# Varying an antibody against a mycobacterial OmdA domain protein

An arginine on one of the target's strands meets side chains from three antibody loops at once. The target is an OmdA domain containing protein from Mycobacteriaceae, and the binder is an antibody Fv with a heavy chain (HC) and a light chain (LC). Every structure and every effect on binding here is computed, a judgment drawn from a predicted interface rather than a measurement.

Target sequence: MTEREVLDVRAPEHWEQWLEANHDTASDVWVRLFNKAAGDVPLGYGEAVEIALCFGWIDSLARGYDEVSRIQRFSPRTPKSAWSKSNVDRVTRLIESGRMRPQGLRHVDAAKAEGRWPPIQADGGTP

Starting antibody: VH: QVQLVQSGAEVKKPGASVKVSCKAFGYTFLIYDLHWVRQAPGQGLEWVGWIWNGDGDTNYAQKFQGRVTMTRDTSISTAYMELSRLRSDDTAVYYCARDHGPKDPTVIWGQGTMVTVSS VL: DIQMTQSPSSVSASVGDRVTIACRASESIDKHLNWYQQRPGKAPQLLIYAASKLQSGVPSRFSGSGSGTDFTLTINSLQPEDFATYYCQQEHSEPLTFGGGTKLEIK

Modelled complex:
Amino acid sequence: MTEREVLDVRAPEHWEQWLEANHDTASDVWVRLFNKAAGDVPLGYGEAVEIALCFGWIDSLARGYDEVSRIQRFSPRTPKSAWSKSNVDRVTRLIESGRMRPQGLRHVDAAKAEGRWPPIQADGGTP
Amino acid sequence: QVQLVQSGAEVKKPGASVKVSCKAFGYTFLIYDLHWVRQAPGQGLEWVGWIWNGDGDTNYAQKFQGRVTMTRDTSISTAYMELSRLRSDDTAVYYCARDHGPKDPTVIWGQGTMVTVSS
Amino acid sequence: DIQMTQSPSSVSASVGDRVTIACRASESIDKHLNWYQQRPGKAPQLLIYAASKLQSGVPSRFSGSGSGTDFTLTINSLQPEDFATYYCQQEHSEPLTFGGGTKLEIK
């Protein structure tokens, strides 16, 4: 069991603000994501991943939390973090829309410099 | 008396499918992930995937993608793993396991289901 | 995928001995490592989670240490019931992966 604090994010802006304040000092965080049984879904998984990628963070493990929510672990990318096709596609759209931040771009630039962009490995998994 | 009880042993021919059940007792079924892990005779442990019993979301190891389907029936607190197009190297004991909870580090394993694939 | 390498693959020891089992991850997994014990014919049982935390009901003769890529399970003063196979398992990222196992046999 990870005994990390669970961040109860009720809007995309709350997640982004947390990352602005903590992305370069925190080692990880678990973000609470609600399913459809909770009614409104204030932050979806895909949007949570997109916001994380802007700061050079990535999702990894997810676990059930209660009847209406899961927790998703996010942490900074490491130099060895793989790039899935879905994350390459997300980052490409984030760059095109101007949402990508310098923190996230450094990881993209590093991957390009090392010949890991675009990746040649199989698509579909969380890296 | 938290426990997971699995269905009985199965003998199948190559090309068939098998569906193993895992019934949960003594805890809130919806809040935990259930993992499926297999062990071929005399071999180590191999992760097959998980299902979140809350909404039925799944994730499978790439080796099993396209052949495995995990489902659950929340009304009877039961999870299922179906493996199709069986081969002789799918012969193994298949375990279900309840993952850690957010405030409960306990991991609970079912007793295992032997699946034998032979011609 | 994160590969988990255990050593040794087997060890012979006597009741009362101290045994150390190593597990190495192919990349940093922080402290996201579990140790399992599996007796013959039984399901695995969790001994240690988060690299060093004992599961409820596990005797204090078991301990775990390590972080990053190198981890150790130590069993002090072996008892007859400790002769089993031990697996490390990472839960840092999916797919979840296990070490190859260490079989602990009576000498």

Residues are numbered sequentially along each chain. Each design is built on and compared with the parent sequence, meaning the best one so far.

## Design 1: LC His32Trp and LC Glu91Leu

LC His32 lies against target Arg73 and hydrogen bonds to it. LC Glu91 forms a salt bridge with target Arg63 and a backbone hydrogen bond to target Arg73.

Replacing them with tryptophan and leucine is strongly disfavored by the calculation, and no reliable pose emerges. Hydrophobic side chains probably make poor partners for these arginines, though the pair does not reveal each substitution's share.

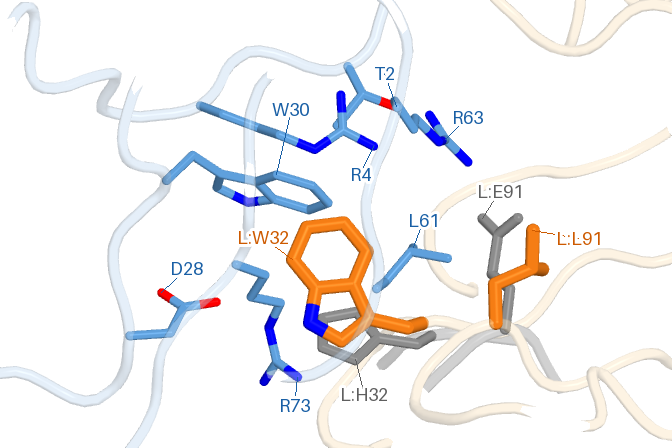
LC His32Trp and LC Glu91Leu, with old side chains gray, new ones orange and target residues, including Arg63 and Arg73, blue. In every panel, a dashed line is a polar contact in that particular model; the text follows the consensus of the predictions, so the two can differ.

## Design 2: HC Gly101Thr

Threonine adds a small, branched side chain to CDR-H3, where HC Gly101 only grazes target Met1.

The design ranks higher and becomes the parent sequence. The threonine merely brushes target Arg63 and Gly64, but HC Pro102 now meets target Ile71 and HC Thr28 meets target Glu67, while LC Tyr49 leaves target Met1. Threonine allows fewer backbone conformations than glycine, so it may steady the loop in a useful shape.

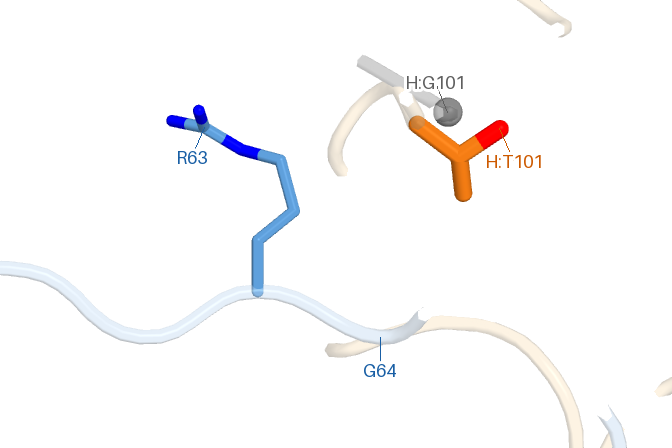
HC Gly101Thr beside target Arg63 and Gly64.

## Design 3: LC Glu91Asn

LC Glu91, the CDR-L3 salt bridge partner of target Arg63, becomes a shorter, neutral asparagine.

This ranks far lower, and the antibody cannot be placed with confidence. Polarity alone seems insufficient here: the position probably needs glutamate's charge, its reach or both.

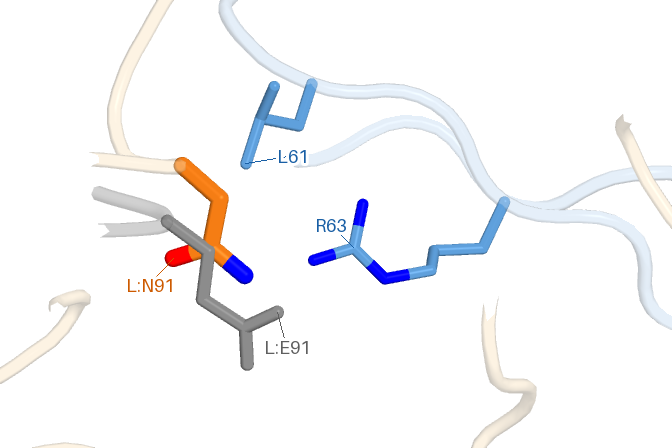
LC Glu91Asn with target Leu61 and Arg63.

## Design 4: HC His100Arg

Arginine replaces HC His100, which rests against target Arg63.

The substitution is expected to help and is carried forward. The new side chain also rests on target Arg63, bringing two positive charges close, and LC Glu91 gains contact with target Leu61. Arginines can stack when nearby acids offset their repulsion, as HC Asp99 and LC Glu91 might here, but the contacts do not settle the reason.

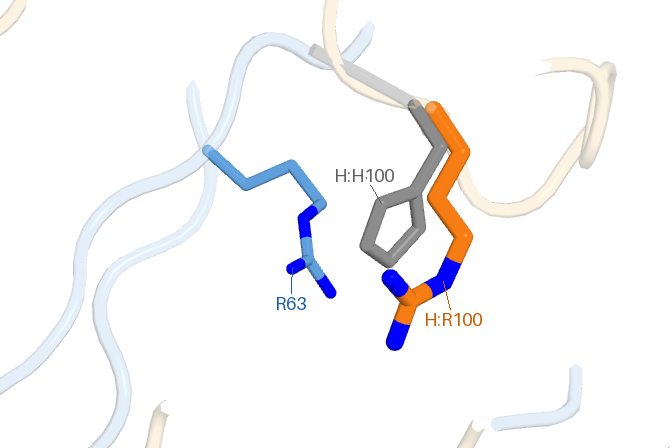
HC His100Arg next to target Arg63.

## Design 5: HC Leu30Ile and HC Asp33Ser

Both substitutions fall in CDR-H1. In the parent sequence, HC Leu30 has no consistent contact. HC Asp33 touches target Arg63, hydrogen bonds to the backbone of target Gly64 and forms a salt bridge with target Arg70.

The design ranks about level, so the parent sequence stays. The isoleucine skims target Glu67 and the serine skims target Ala62. The antibody shifts, bringing HC Trp50 onto target Ala62, while target Asn35 gains a hydrogen bond from HC Trp52 and contact with HC Asp55. These gains may offset the aspartate's lost interactions.

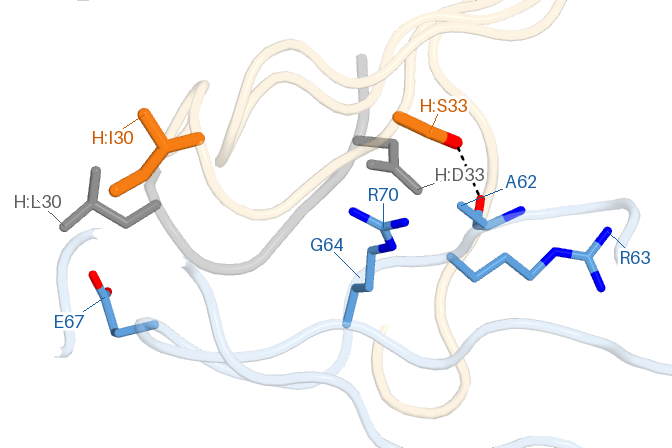
HC Leu30Ile and HC Asp33Ser with target Ala62, Arg63, Gly64, Glu67 and Arg70.

## Design 6: LC Glu27Gln

LC Glu27 in CDR-L1 leans on target Lys80. Glutamine keeps its shape and removes its charge.

The calculation is essentially indifferent, and the substitution is not kept. Glutamine holds the same contact, and the LC Ser26 backbone adds a hydrogen bond to that lysine. The charge apparently contributes little, a reminder that neighboring opposite charges do not always form a salt bridge.

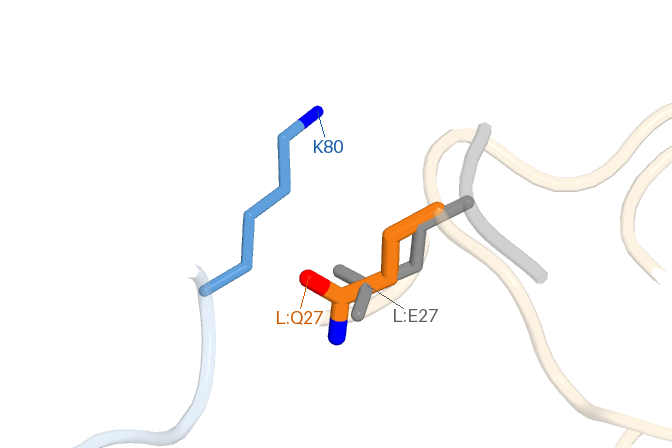
LC Glu27Gln beside target Lys80.

## Design 7: HC Asp99Ile and LC Glu91Lys

HC Asp99 and LC Glu91 each form a salt bridge with target Arg63, and the glutamate also contacts target Leu61 and Arg73. One becomes hydrophobic and the other positive.

The pair is expected to hurt greatly, and the modelled complex has no dependable arrangement. The likely cause is that target Arg63 loses two counter-charges and faces a lysine instead, although the effects cannot be separated.

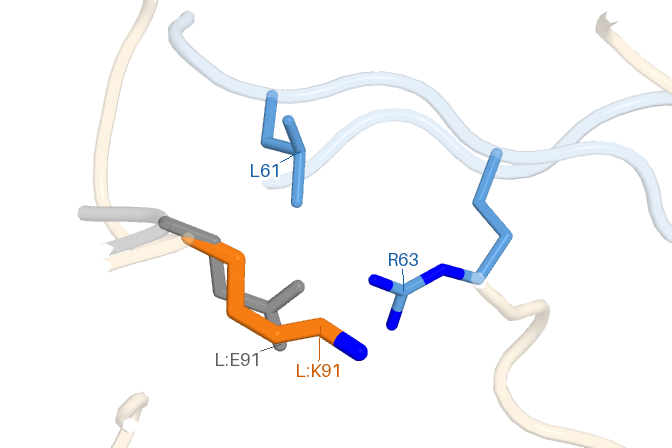
LC Glu91Lys, laid onto the parent sequence's pose, with target Leu61 and Arg63.

## Design 8: HC Asp33Glu

Glutamate adds one methylene group to HC Asp33, which contacts target Arg63, Gly64 and Arg70.

The design ranks lower. The glutamate lies against target Ala62 and Arg63 but makes neither the Gly64 hydrogen bond nor the Arg70 salt bridge, and new contacts elsewhere with target Asn35 and Ser60 do not compensate. The longer side chain probably fits this space poorly despite its unchanged charge.

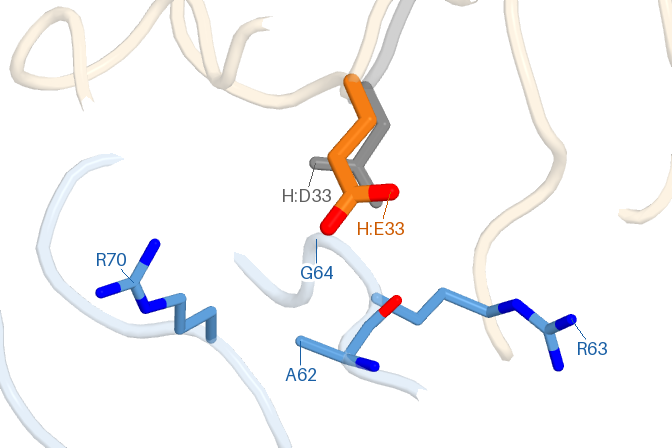
HC Asp33Glu among target Ala62, Arg63, Gly64 and Arg70.

## Design 9: HC Ile31Lys and HC Asp33Ser

Lysine replaces HC Ile31, a hydrophobic residue lying against acidic target Asp66 and Glu67. Serine again replaces HC Asp33, the partner of target Arg63, Gly64 and Arg70.

The calculation favors this combination, and both substitutions enter the parent sequence. The lysine forms a salt bridge with target Glu67, and the serine hydrogen bonds to the backbone of target Ala62. In a shifted pose, HC Trp50 hydrogen bonds to the target Ser60 backbone and HC Trp52 to target Asn35, while some contacts, including those with target Tyr65 and Ser69, disappear.

Since the serine also appears in the level-ranking Design 5, the new charge pair plausibly makes the difference, but the lysine is not tested alone.

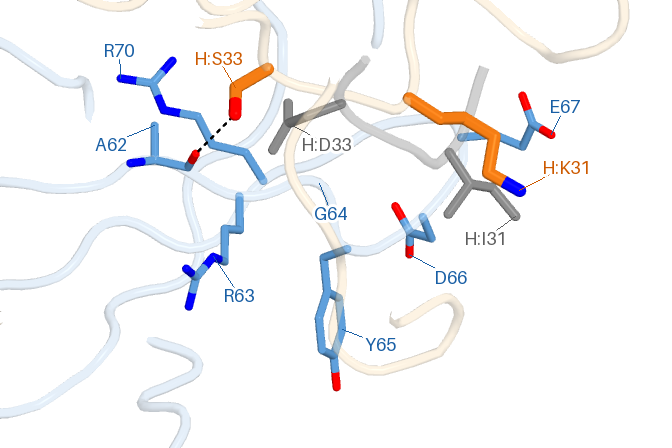
HC Ile31Lys and HC Asp33Ser with target Ala62 through Glu67 and Arg70.

## Design 10: HC Asp99Trp

HC Asp99 in CDR-H3 sits against target Arg63 in a salt bridge. Tryptophan puts a large, neutral ring in its place.

This is heavily disfavored. The tryptophan finds no lasting contact, and the salt bridge between HC Lys31 and target Glu67 also vanishes. Lost charge, added bulk or both probably disturb the interface, consistent with Design 7.

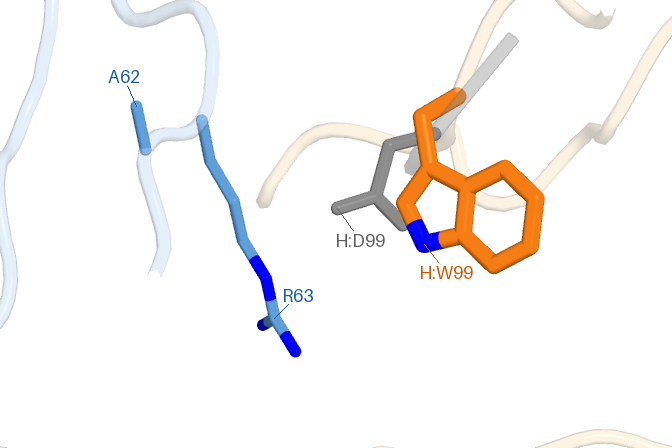
HC Asp99Trp near target Ala62 and Arg63.

## Design 11: HC Trp52Lys and LC Glu94Ser

HC Trp52 in CDR-H2 covers target Asn35, Gly64 and Arg70, hydrogen bonding to the asparagine. LC Glu94 touches target Ser60.

With lysine and serine in their places, the design ranks much lower. The lysine contacts target Ala62 and puts its positive charge near target Arg70, while the serine has no stable partner. The pose moves, breaking the HC Lys31 salt bridge and the HC Trp50 hydrogen bond. Trading a broad aromatic surface for repulsion is a reasonable explanation, though the LC substitution may contribute.

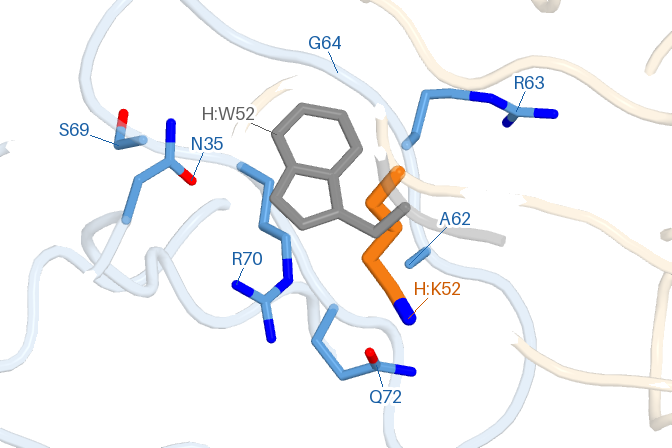
HC Trp52Lys with target residues including Asn35, Ala62, Gly64 and Arg70.

## Design 12: HC Asp57Glu

Glutamate lengthens HC Asp57, which nestles against target Tyr45 and Arg70 and forms a salt bridge with the latter.

The substitution is expected to hurt. The salt bridge and tyrosine contact survive, but the close packing against target Arg70 does not. The shorter acid may simply fit more snugly.

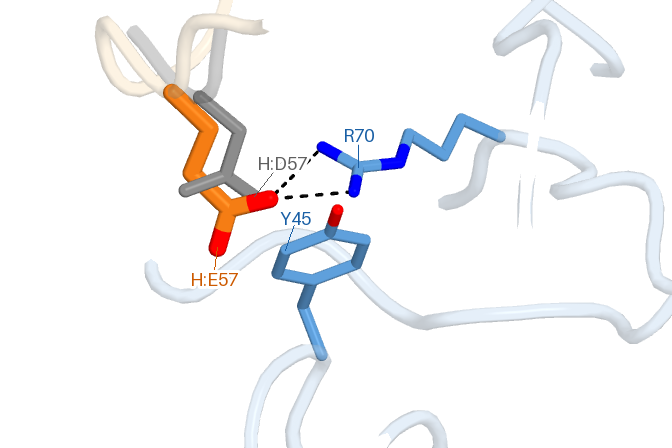
HC Asp57Glu with target Tyr45 and Arg70.

## Design 13: LC Ser93Asp

Aspartate adds a negative charge to CDR-L3, where LC Ser93 makes only glancing contact with target Arg73.

The ranking hardly moves, and the parent sequence stands. The aspartate hydrogen bonds to target Ser81, and LC Glu27 regains contact with target Lys80. The new bond may be worth little more than the bonds to water that it replaces.

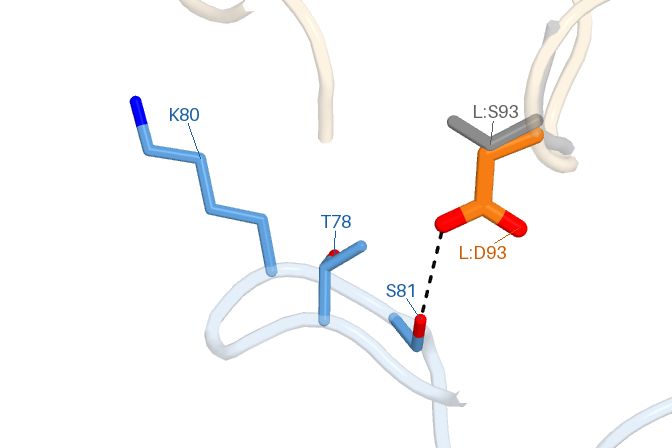
LC Ser93Asp near target Thr78, Lys80 and Ser81.

## Design 14: HC Gly54Gln

HC Gly54 in CDR-H2, just within reach of target Asn35, becomes glutamine.

The design is neither favored nor disfavored and is set aside. The glutamine settles against target Asn35, HC Trp52 reaches target Arg63, and HC Arg67 meets target Ala122. Why these added contacts bring no advantage is unclear.

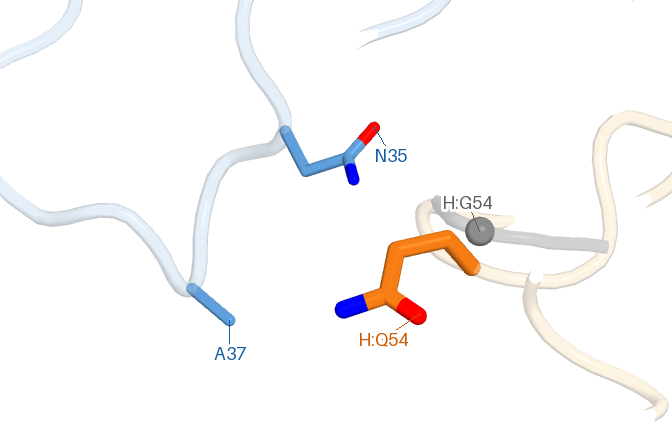
HC Gly54Gln beside target Asn35 and Ala37.

## What the target wants from a binder

Design 9 is the best overall and ranks far above the start. It carries HC Ile31Lys, Asp33Ser, His100Arg and Gly101Thr, and its interface is predicted with confidence.

Final antibody: VH: QVQLVQSGAEVKKPGASVKVSCKAFGYTFLKYSLHWVRQAPGQGLEWVGWIWNGDGDTNYAQKFQGRVTMTRDTSISTAYMELSRLRSDDTAVYYCARDRTPKDPTVIWGQGTMVTVSS VL: DIQMTQSPSSVSASVGDRVTIACRASESIDKHLNWYQQRPGKAPQLLIYAASKLQSGVPSRFSGSGSGTDFTLTINSLQPEDFATYYCQQEHSEPLTFGGGTKLEIK

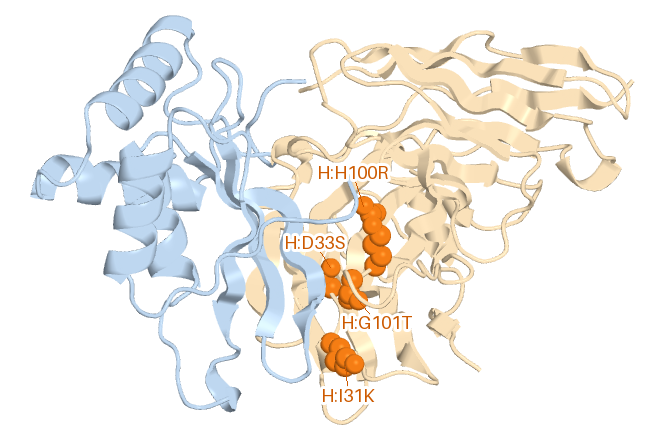
The whole final complex, with the target pale blue, the antibody pale orange and side chains that differ from the start as orange spheres.

Above all, the predictions favor acids facing the target's arginines: HC Asp99 and LC Glu91 at target Arg63, and the short HC Asp57 at target Arg70. Beside them, HC Trp50 and Trp52 supply aromatic surface and hydrogen bonds.

In CDR-H1, they favor lysine at HC 31, opposite target Glu67, together with a small serine at HC 33. In CDR-H3, they prefer arginine at HC 100 and threonine at HC 101. The polar substitutions tried at LC 27, LC 93 and HC 54 make little difference.

The calculations argue against removing either acid paired with target Arg63, placing the longer glutamate at HC 33 or 57, and combining lysine at HC 52 with serine at LC 94.